# Mutating an antibody Fv against a DUF503 protein

The target is a DUF503 domain-containing protein from Desulfurobacteriaceae: MAAAIGFLEVHLRIPEAHSLKEKRGVVKRIIERLKNKFNVSVSEIGEQDKWQSSVIGVVTIASSKKVVDATLEKVVVYIEDLYPGKVINYYKEIF

The starting Fv, numbered sequentially along each chain: VH: QVQLVQSGAEVKKPGASVKVSCKAFGYTFTDHVMHWVRQAPGQGLEWVGWINPEDGETNYAQKFQGRVTMTRDTSISTAYMELSRLRSDDTAVYYCARGVIFEYNTGIWGQGTMVTVSS VL: DIQMTQSPSSVSASVGDRVTIACRASESIGFFLNWYQQRPGKAPQLLIYATSLLQSGVPSRFSGSGSGTDFTLTINSLQPEDFATYYCQQIGNGIYTFGGGTKLEIK

Predicted starting complex, target first:
Amino acid sequence: MAAAIGFLEVHLRIPEAHSLKEKRGVVKRIIERLKNKFNVSVSEIGEQDKWQSSVIGVVTIASSKKVVDATLEKVVVYIEDLYPGKVINYYKEIF
Amino acid sequence: QVQLVQSGAEVKKPGASVKVSCKAFGYTFTDHVMHWVRQAPGQGLEWVGWINPEDGETNYAQKFQGRVTMTRDTSISTAYMELSRLRSDDTAVYYCARGVIFEYNTGIWGQGTMVTVSS
Amino acid sequence: DIQMTQSPSSVSASVGDRVTIACRASESIGFFLNWYQQRPGKAPQLLIYATSLLQSGVPSRFSGSGSGTDFTLTINSLQPEDFATYYCQQIGNGIYTFGGGTKLEIK
Repeated sequence: MAAAIGFLEVHLRIPEAHSLKEKRGVVKRIIERLKNKFNVSVSEIGEQDKWQSSVIGVVTIASSKKVVDATLEKVVVYIEDLYPGKVINYYKEIF
Repeated sequence: QVQLVQSGAEVKKPGASVKVSCKAFGYTFTDHVMHWVRQAPGQGLEWVGWINPEDGETNYAQKFQGRVTMTRDTSISTAYMELSRLRSDDTAVYYCARGVIFEYNTGIWGQGTMVTVSS
Repeated sequence: DIQMTQSPSSVSASVGDRVTIACRASESIGFFLNWYQQRPGKAPQLLIYATSLLQSGVPSRFSGSGSGTDFTLTINSLQPEDFATYYCQQIGNGIYTFGGGTKLEIK
């Protein structure tokens, strides 16, 4: 049985951040919480130099596409719950 | 066990203010956004706003903008909602509610606080 | 703020029936839609989040579906404890809106 691999980009806007340090604090908290809560690999993969935006990449693997899809959807909702209104878009792809 | 315990019922006159408290137990208070929702007698649920206890950021429903203030005290794991310039149609049960994602138990709501506004 | 329209406002049904409740958003909300159950005299309880994901401890007879603007809660094989009021709620964009509710009554 082949494994399914999921990739997720979460695009964030953080209008309250007024420095790179403030943005990185929000991003670091999100990353740490995702690693603790889900079986995922996660990092900031885009807009690292922007104060008020970020792209977080998430990868997961499981035995079925259905399980992978559910995990990625849970990740998106978890980020929204942690920082309401900050998720402006996301893109996922399952292999 | 996760629990939200709210302050007791309040009776207020029109024009006064009320401040309802919500104390969190059984989880790290700053890890989850706290929502406030009210329900007038015989009516549906109405979202009032949220506060992020980690940094104090708030957002309010347009209807309450300018009359509601949400605060928190992280040292005692307590969120507060203050509603000013009360009028009779603010009579409702006010709930605090933690966000949806925790895998243990159903979404967590406080027991509700009845606020009655009457002359 | 996004408006959420729920239908029907009430429904009478018997134990064992299948019931469907609809919720429509005034603009697209993706999958950011929750369903709550409220029994008389009790605080609401989350049933479903992200349109279709069951909250822990919720029986599998509950299911949710939809996307964009149109969403459905389905209860298969209705049980006595399911007679309650049901609310949808959108949770995206940092502003949260409930539907008007659907009261499910025993026939």

All structures and binding changes here are computed predictions, and none has been checked by experiment.

## Mutant 1

Problem: VH W50 rests on target P84, VH N52 hydrogen-bonds to the target L82 backbone, and VL N93 grazes target E80 and G85. What do VH W50->D, VH N52->M and VL N93->L do?

Solution: Predicted affinity is far lower. No reliable pose emerges, though losing both a packing ring and a hydrogen bond from CDR-H2 may be responsible.

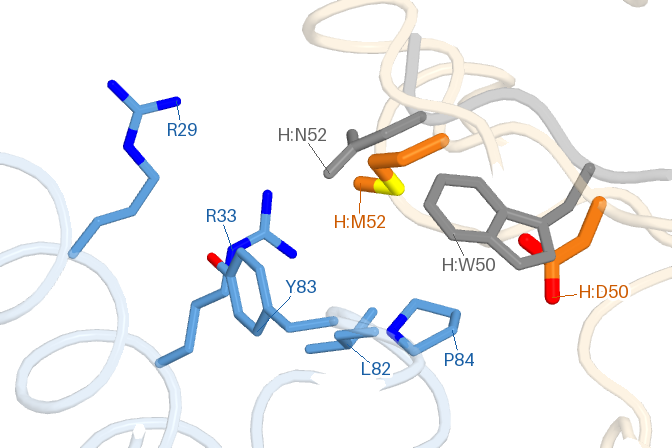
VH N52->M and W50->D near target R29, R33 and L82 to P84, with old side chains gray, new ones orange and target residues blue. Each close-up shows one of several predicted models, with close polar atoms joined by dashes; the text counts only contacts that most of the models share.

## Mutant 2

Problem: How does VH W50->L alone, over target P84, compare with the parent sequence?

Solution: Predicted affinity is about the same, and the parent sequence stays. Leucine still meets P84, suggesting that a smaller hydrophobic group suffices.

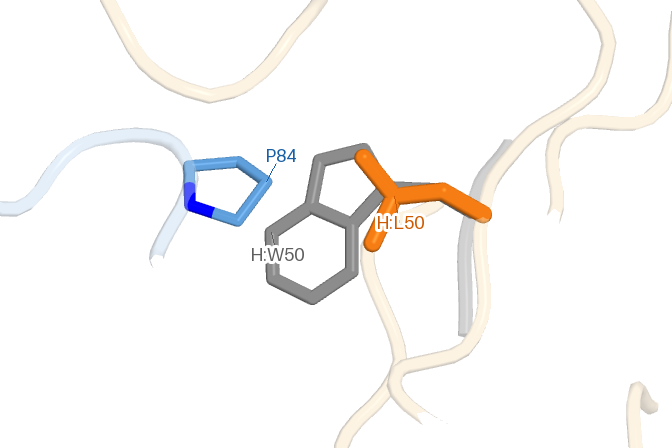
VH W50->L beside target P84.

## Mutant 3

Problem: VH I101 contacts target V77, VH E103 skims target K37, and VL G94 brushes target E80, P84 and G85. What follows from VH I101->Y, VH E103->R and VL G94->Q?

Solution: The set is computed to be strongly unfavorable. The complex is uncertain, but larger residues in both CDR3 loops may crowd the interface.

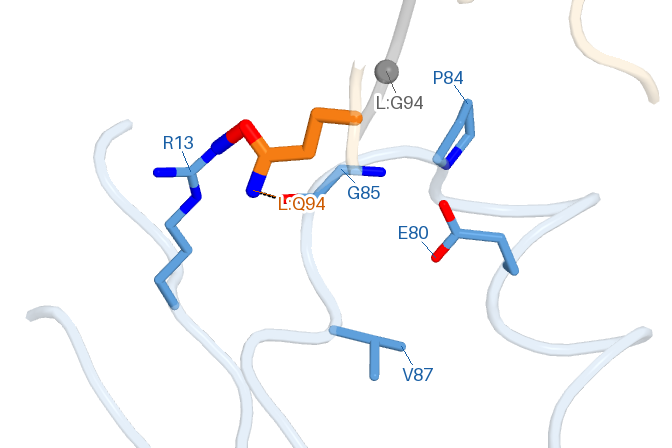
VL G94->Q near target E80, P84 and G85.

## Mutant 4

Problem: VH I101 lies against target V77. What does the smaller, polar replacement VH I101->T do?

Solution: It is computed to be roughly neutral and is not kept. Threonine leans on target D81 instead, apparently an even trade.

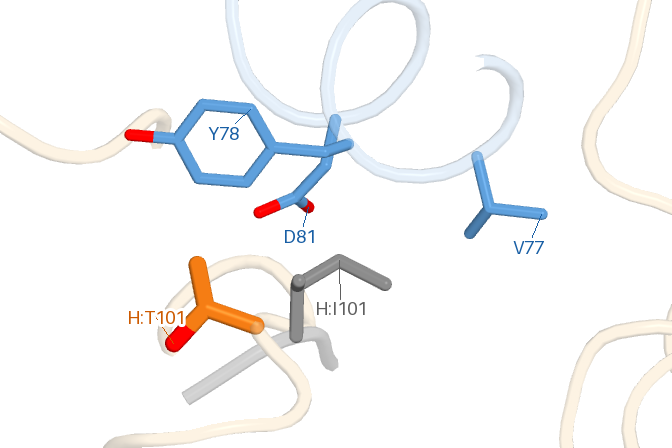
VH I101->T with target V77, Y78 and D81.

## Mutant 5

Problem: VL F31 covers target E73, V76, V77 and Y90. Framework VL Y49 grazes target K74 and V77, and VH E103 grazes target K37. How do VH E103->Y, VL F31->D and VL Y49->W fare?

Solution: This is a much poorer predicted binder, with no dependable pose. Aspartate plausibly suits neither the target's valines nor its acidic E73.

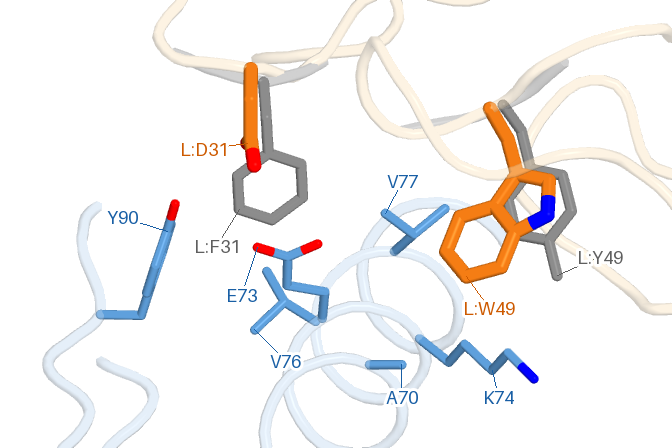
VL F31->D and Y49->W, overlaid on the parent pose, near target E73, K74, V76, V77 and Y90.

## Mutant 6

Problem: VH N52 bonds to the target L82 backbone, VL F31 covers the patch around target V76, and VL I91 skims target V77 and E80. What about VH N52->L, VL F31->M and VL I91->H?

Solution: The mutant is inferior by the score. VH L52 meets target Y83 and P84, and VH H32 and V33 gain hydrogen bonds to target D81. However, VL M31 only brushes target Y90, and VL H91 target E80, so lost aromatic packing may outweigh the gains.

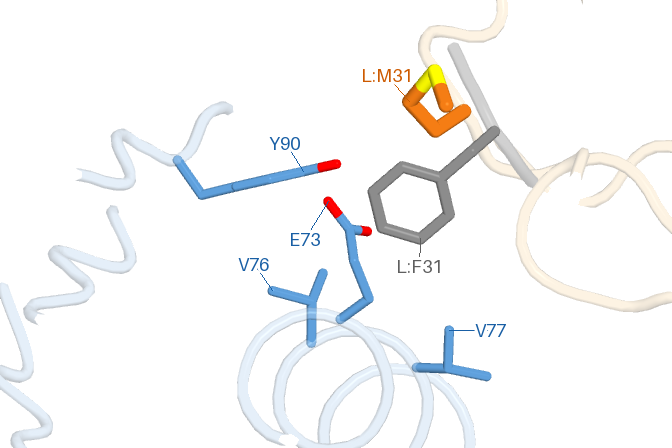
VL F31->M with target E73, V76, V77 and Y90.

## Mutant 7

Problem: VH V33 touches target P84, VH N52 bonds to target L82, and VL F31 sits on the target's valines. What comes of VH V33->I, VH N52->F and VL F31->Y?

Solution: Predicted affinity is much lower. All three side chains grow and may not fit, but no trustworthy pose shows the cause.

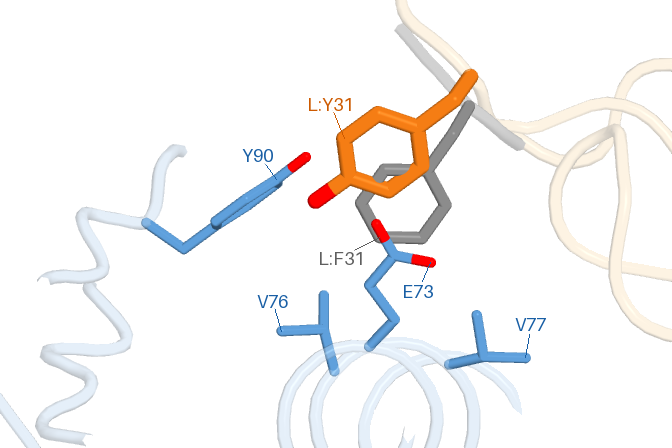
VL F31->Y, overlaid on the parent pose, with target E73, V76, V77 and Y90.

## Mutant 8

Problem: VH E57 forms a salt bridge with target K86, VH F102 grazes target K37, and VL F31 covers the valine patch. What do VH E57->D, VH F102->M and VL F31->M yield?

Solution: They give a poorer predicted binder. VH M102 reaches target F38 and Y78, but the shorter VH D57 loses the bridge while staying near acidic target E16, and VL M31 again only skims target Y90. Either loss could matter.

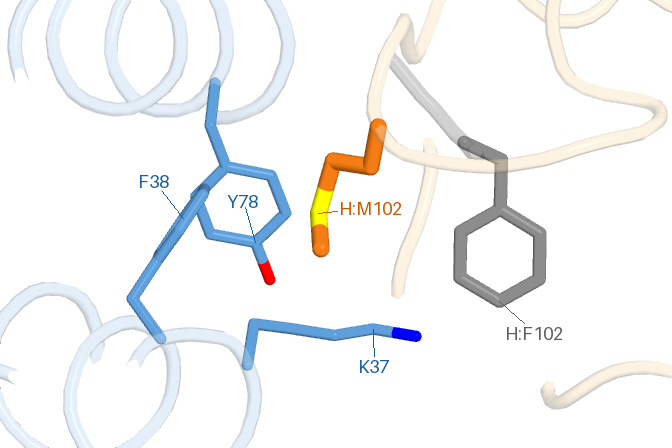
VH F102->M near target K37, F38 and Y78, with the parent overlaid on the new pose.

## Mutant 9

Problem: VH I101 contacts target V77. VL G92 and G94 lightly touch target E80, and the latter also target P84 and G85. How do VH I101->Y, VL G92->F and VL G94->W compare?

Solution: They are far inferior by the score, and the binder cannot be placed reliably. The CDR-L3 glycine sites may lack room for rings.

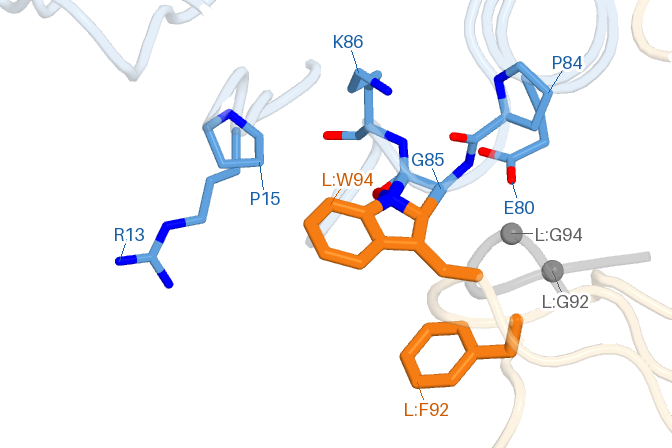
VL G94->W and G92->F near target E80, P84 and G85.

## Mutant 10

Problem: VH H32 brushes target D81, while VH V33 and W50 contact target P84. What happens with VH H32->W, V33->F and W50->Y?

Solution: The combination is computed to be unfavorable. VH W32 meets target Y78 and L82, VH F33 meets target Y83 and P84, and VH Y50 bonds to the P84 backbone. Yet VH T30 and E54 lose contacts with target R29, suggesting that the bulk displaces neighboring residues.

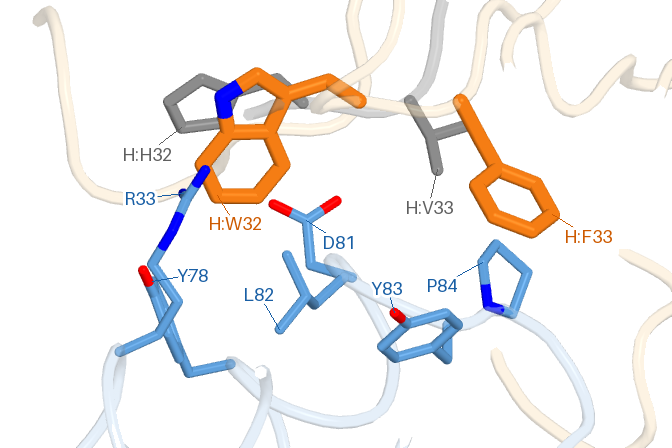
VH V33->F and H32->W near target Y78 and D81 to P84.

## Mutant 11

Problem: VL G30, in CDR-L1, has no consistent target contact. What does VL G30->D do?

Solution: Predicted affinity is higher, and this becomes the parent sequence. Aspartate lies against target Y90 and hydrogen-bonds to it, probably adding an anchor that glycine cannot offer. VH E54 also gains a hydrogen bond to target Y83.

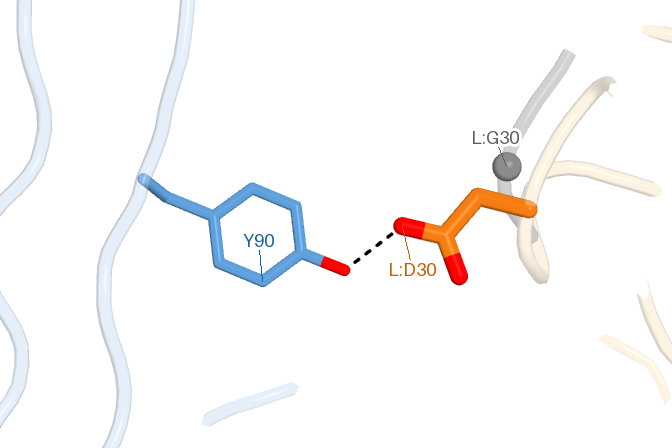
VL G30->D beside target Y90.

## Mutant 12

Problem: VH I101 now touches target V77 and D81. Does moving its branch point with VH I101->L matter?

Solution: Predicted affinity hardly changes, and isoleucine stays. Leucine only grazes D81, so close packing here seems to contribute little.

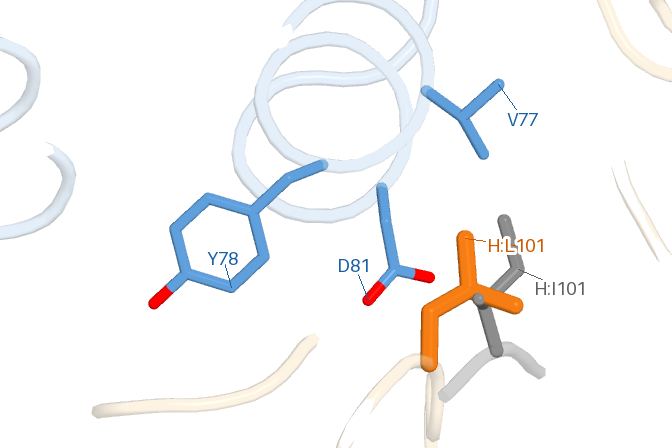
VH I101->L with target V77, Y78 and D81.

## Mutant 13

Problem: VH I101 contacts target V77 and D81, VH G107 has no stable contact, and VL D30 bonds to target Y90. What follows from VH I101->S, VH G107->S and VL D30->R?

Solution: The result is a poorer predicted binder. VL R30 still lies on Y90 but bonds to target N89, and VH S101 merely skims D81. VH D31 loses backbone bonds to target R29 and R33, and VH E54 its bond to target Y83. The cost may be spread over both chains.

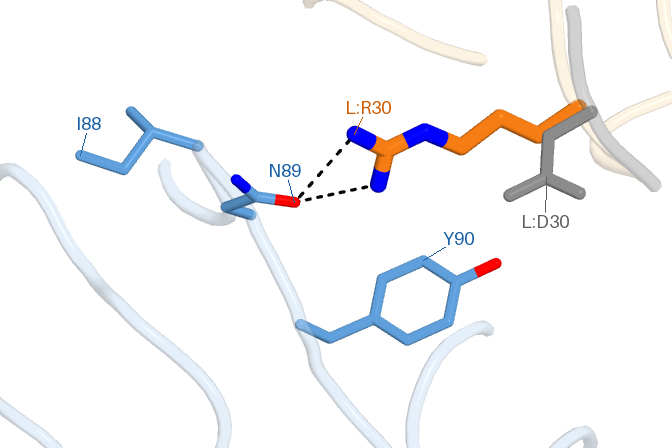
VL D30->R with target I88, N89 and Y90.

## Mutant 14

Problem: The VH V100 backbone bonds to target D81, VH E103 grazes target K37, and VL L53 rests on target K74. What about VH V100->L, VH E103->D and VL L53->F?

Solution: The set is computed to be favorable, and all three enter the parent sequence. VH L100 keeps the backbone bond, VH D103 makes no lasting contact, and VL F53 spans target A70, E73 and K74. VL Y96 gains a hydrogen bond to target E80. Broader helix coverage is a plausible reason, although no mutation is tested alone.

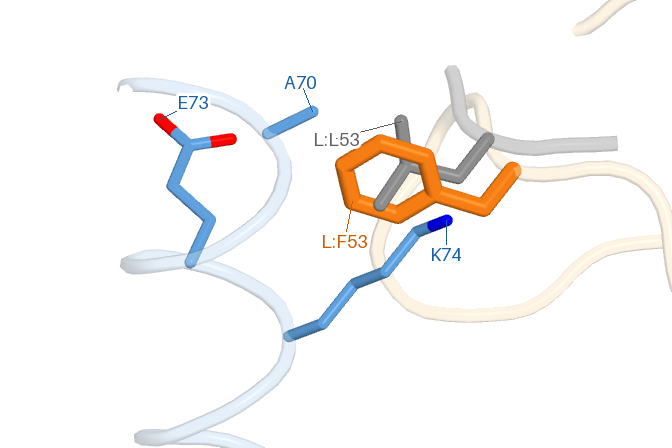
VL L53->F with target A70, E73 and K74.

## Mutant 15

Problem: VH T106 has no consistent contact, VL F31 covers the valine patch, and VL N93 brushes target E80 and G85. How do VH T106->S, VL F31->L and VL N93->G fare?

Solution: They are about level by the score and are not kept. VH S106 stays out of contact, and VL L31 retains only target E73. New contacts may compensate: the VL G93 backbone bonds to target E80, VL F32 leans on E80, and VL D30 on target Y90.

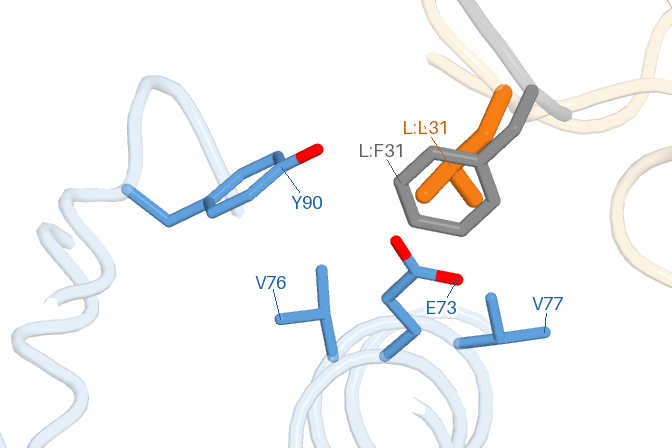
VL F31->L with target E73, V76, V77 and Y90.

## Mutant 16

Problem: VH H32 skims target R29 and R33, VH V33 contacts target P84, and the VH L100 backbone bonds to target D81. What do VH H32->F, V33->F and L100->H do?

Solution: Predicted affinity is far lower, and no credible pose is found. Adjacent large rings in CDR-H1 may be hard to accommodate, as in mutant 10.

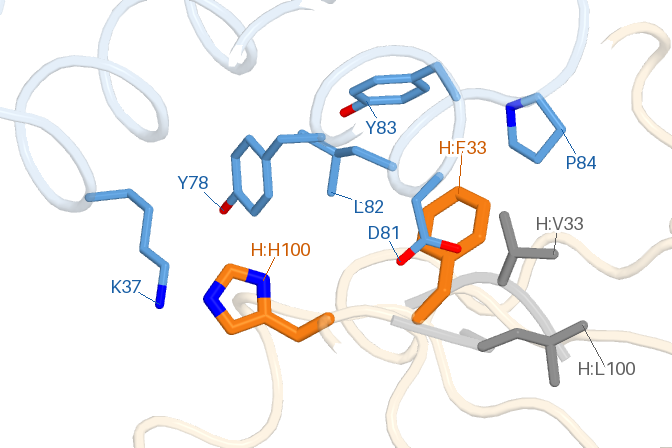
VH V33->F and L100->H near target Y78 and D81 to P84.

## Mutant 17

Problem: VL F31 lies across target E73, V76, V77 and Y90. What does VL F31->I do alone?

Solution: It is inferior by the score. Isoleucine keeps only E73, and although VL D30 gains packing against Y90, VL Y96 loses its bond to target E80. The flat ring probably covers this patch more fully than a branched chain can.

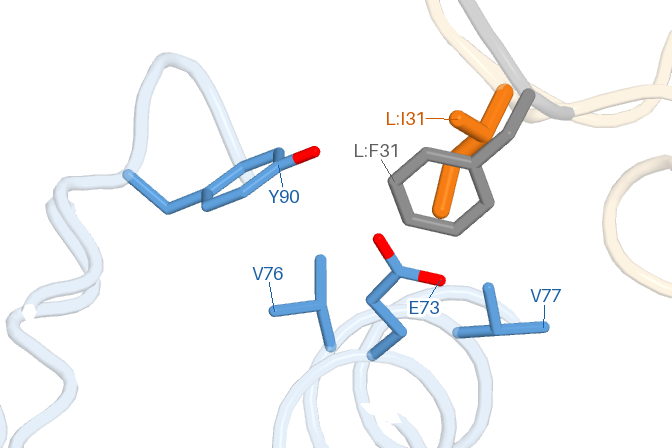
VL F31->I with target E73, V76, V77 and Y90.

## What this target wants

The best design is mutant 14, a far better predicted binder than the start, carrying VH V100->L, VH E103->D, VL G30->D and VL L53->F: VH: QVQLVQSGAEVKKPGASVKVSCKAFGYTFTDHVMHWVRQAPGQGLEWVGWINPEDGETNYAQKFQGRVTMTRDTSISTAYMELSRLRSDDTAVYYCARGLIFDYNTGIWGQGTMVTVSS VL: DIQMTQSPSSVSASVGDRVTIACRASESIDFFLNWYQQRPGKAPQLLIYATSFLQSGVPSRFSGSGSGTDFTLTINSLQPEDFATYYCQQIGNGIYTFGGGTKLEIK

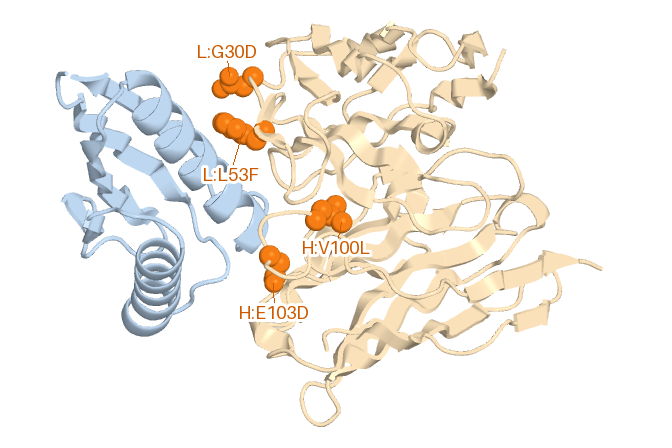
The final complex, with the target pale blue, the binder pale orange and side chains that differ from the start as orange spheres.

In VL, the predictions favor aromatic cover of the target helix from A70 to V77, supplied by F31, F32 and F53. They also favor hydrogen bonds from VL D30 to target Y90, and from VL Y96 and the VL G94 backbone to target E80.

In VH, they favor acidic D31 and E54 at target R29, and E57 within reach of target K86. Hydrophobic VH V33 and W50 meet target P84, while VH F102 lies against target F38, K74, V77 and Y78. VH L100 and I101 hold target D81 through their backbones. Leucine is tolerated at VH 50, as are threonine and leucine at VH 101.

The predictions argue against giving up VL F31 without compensating contacts. They also disfavor large rings at VH 32 and 33, hydrophobic replacements for VH N52, and bulk at VL G92 and G94, though these warnings rest only on combined mutations.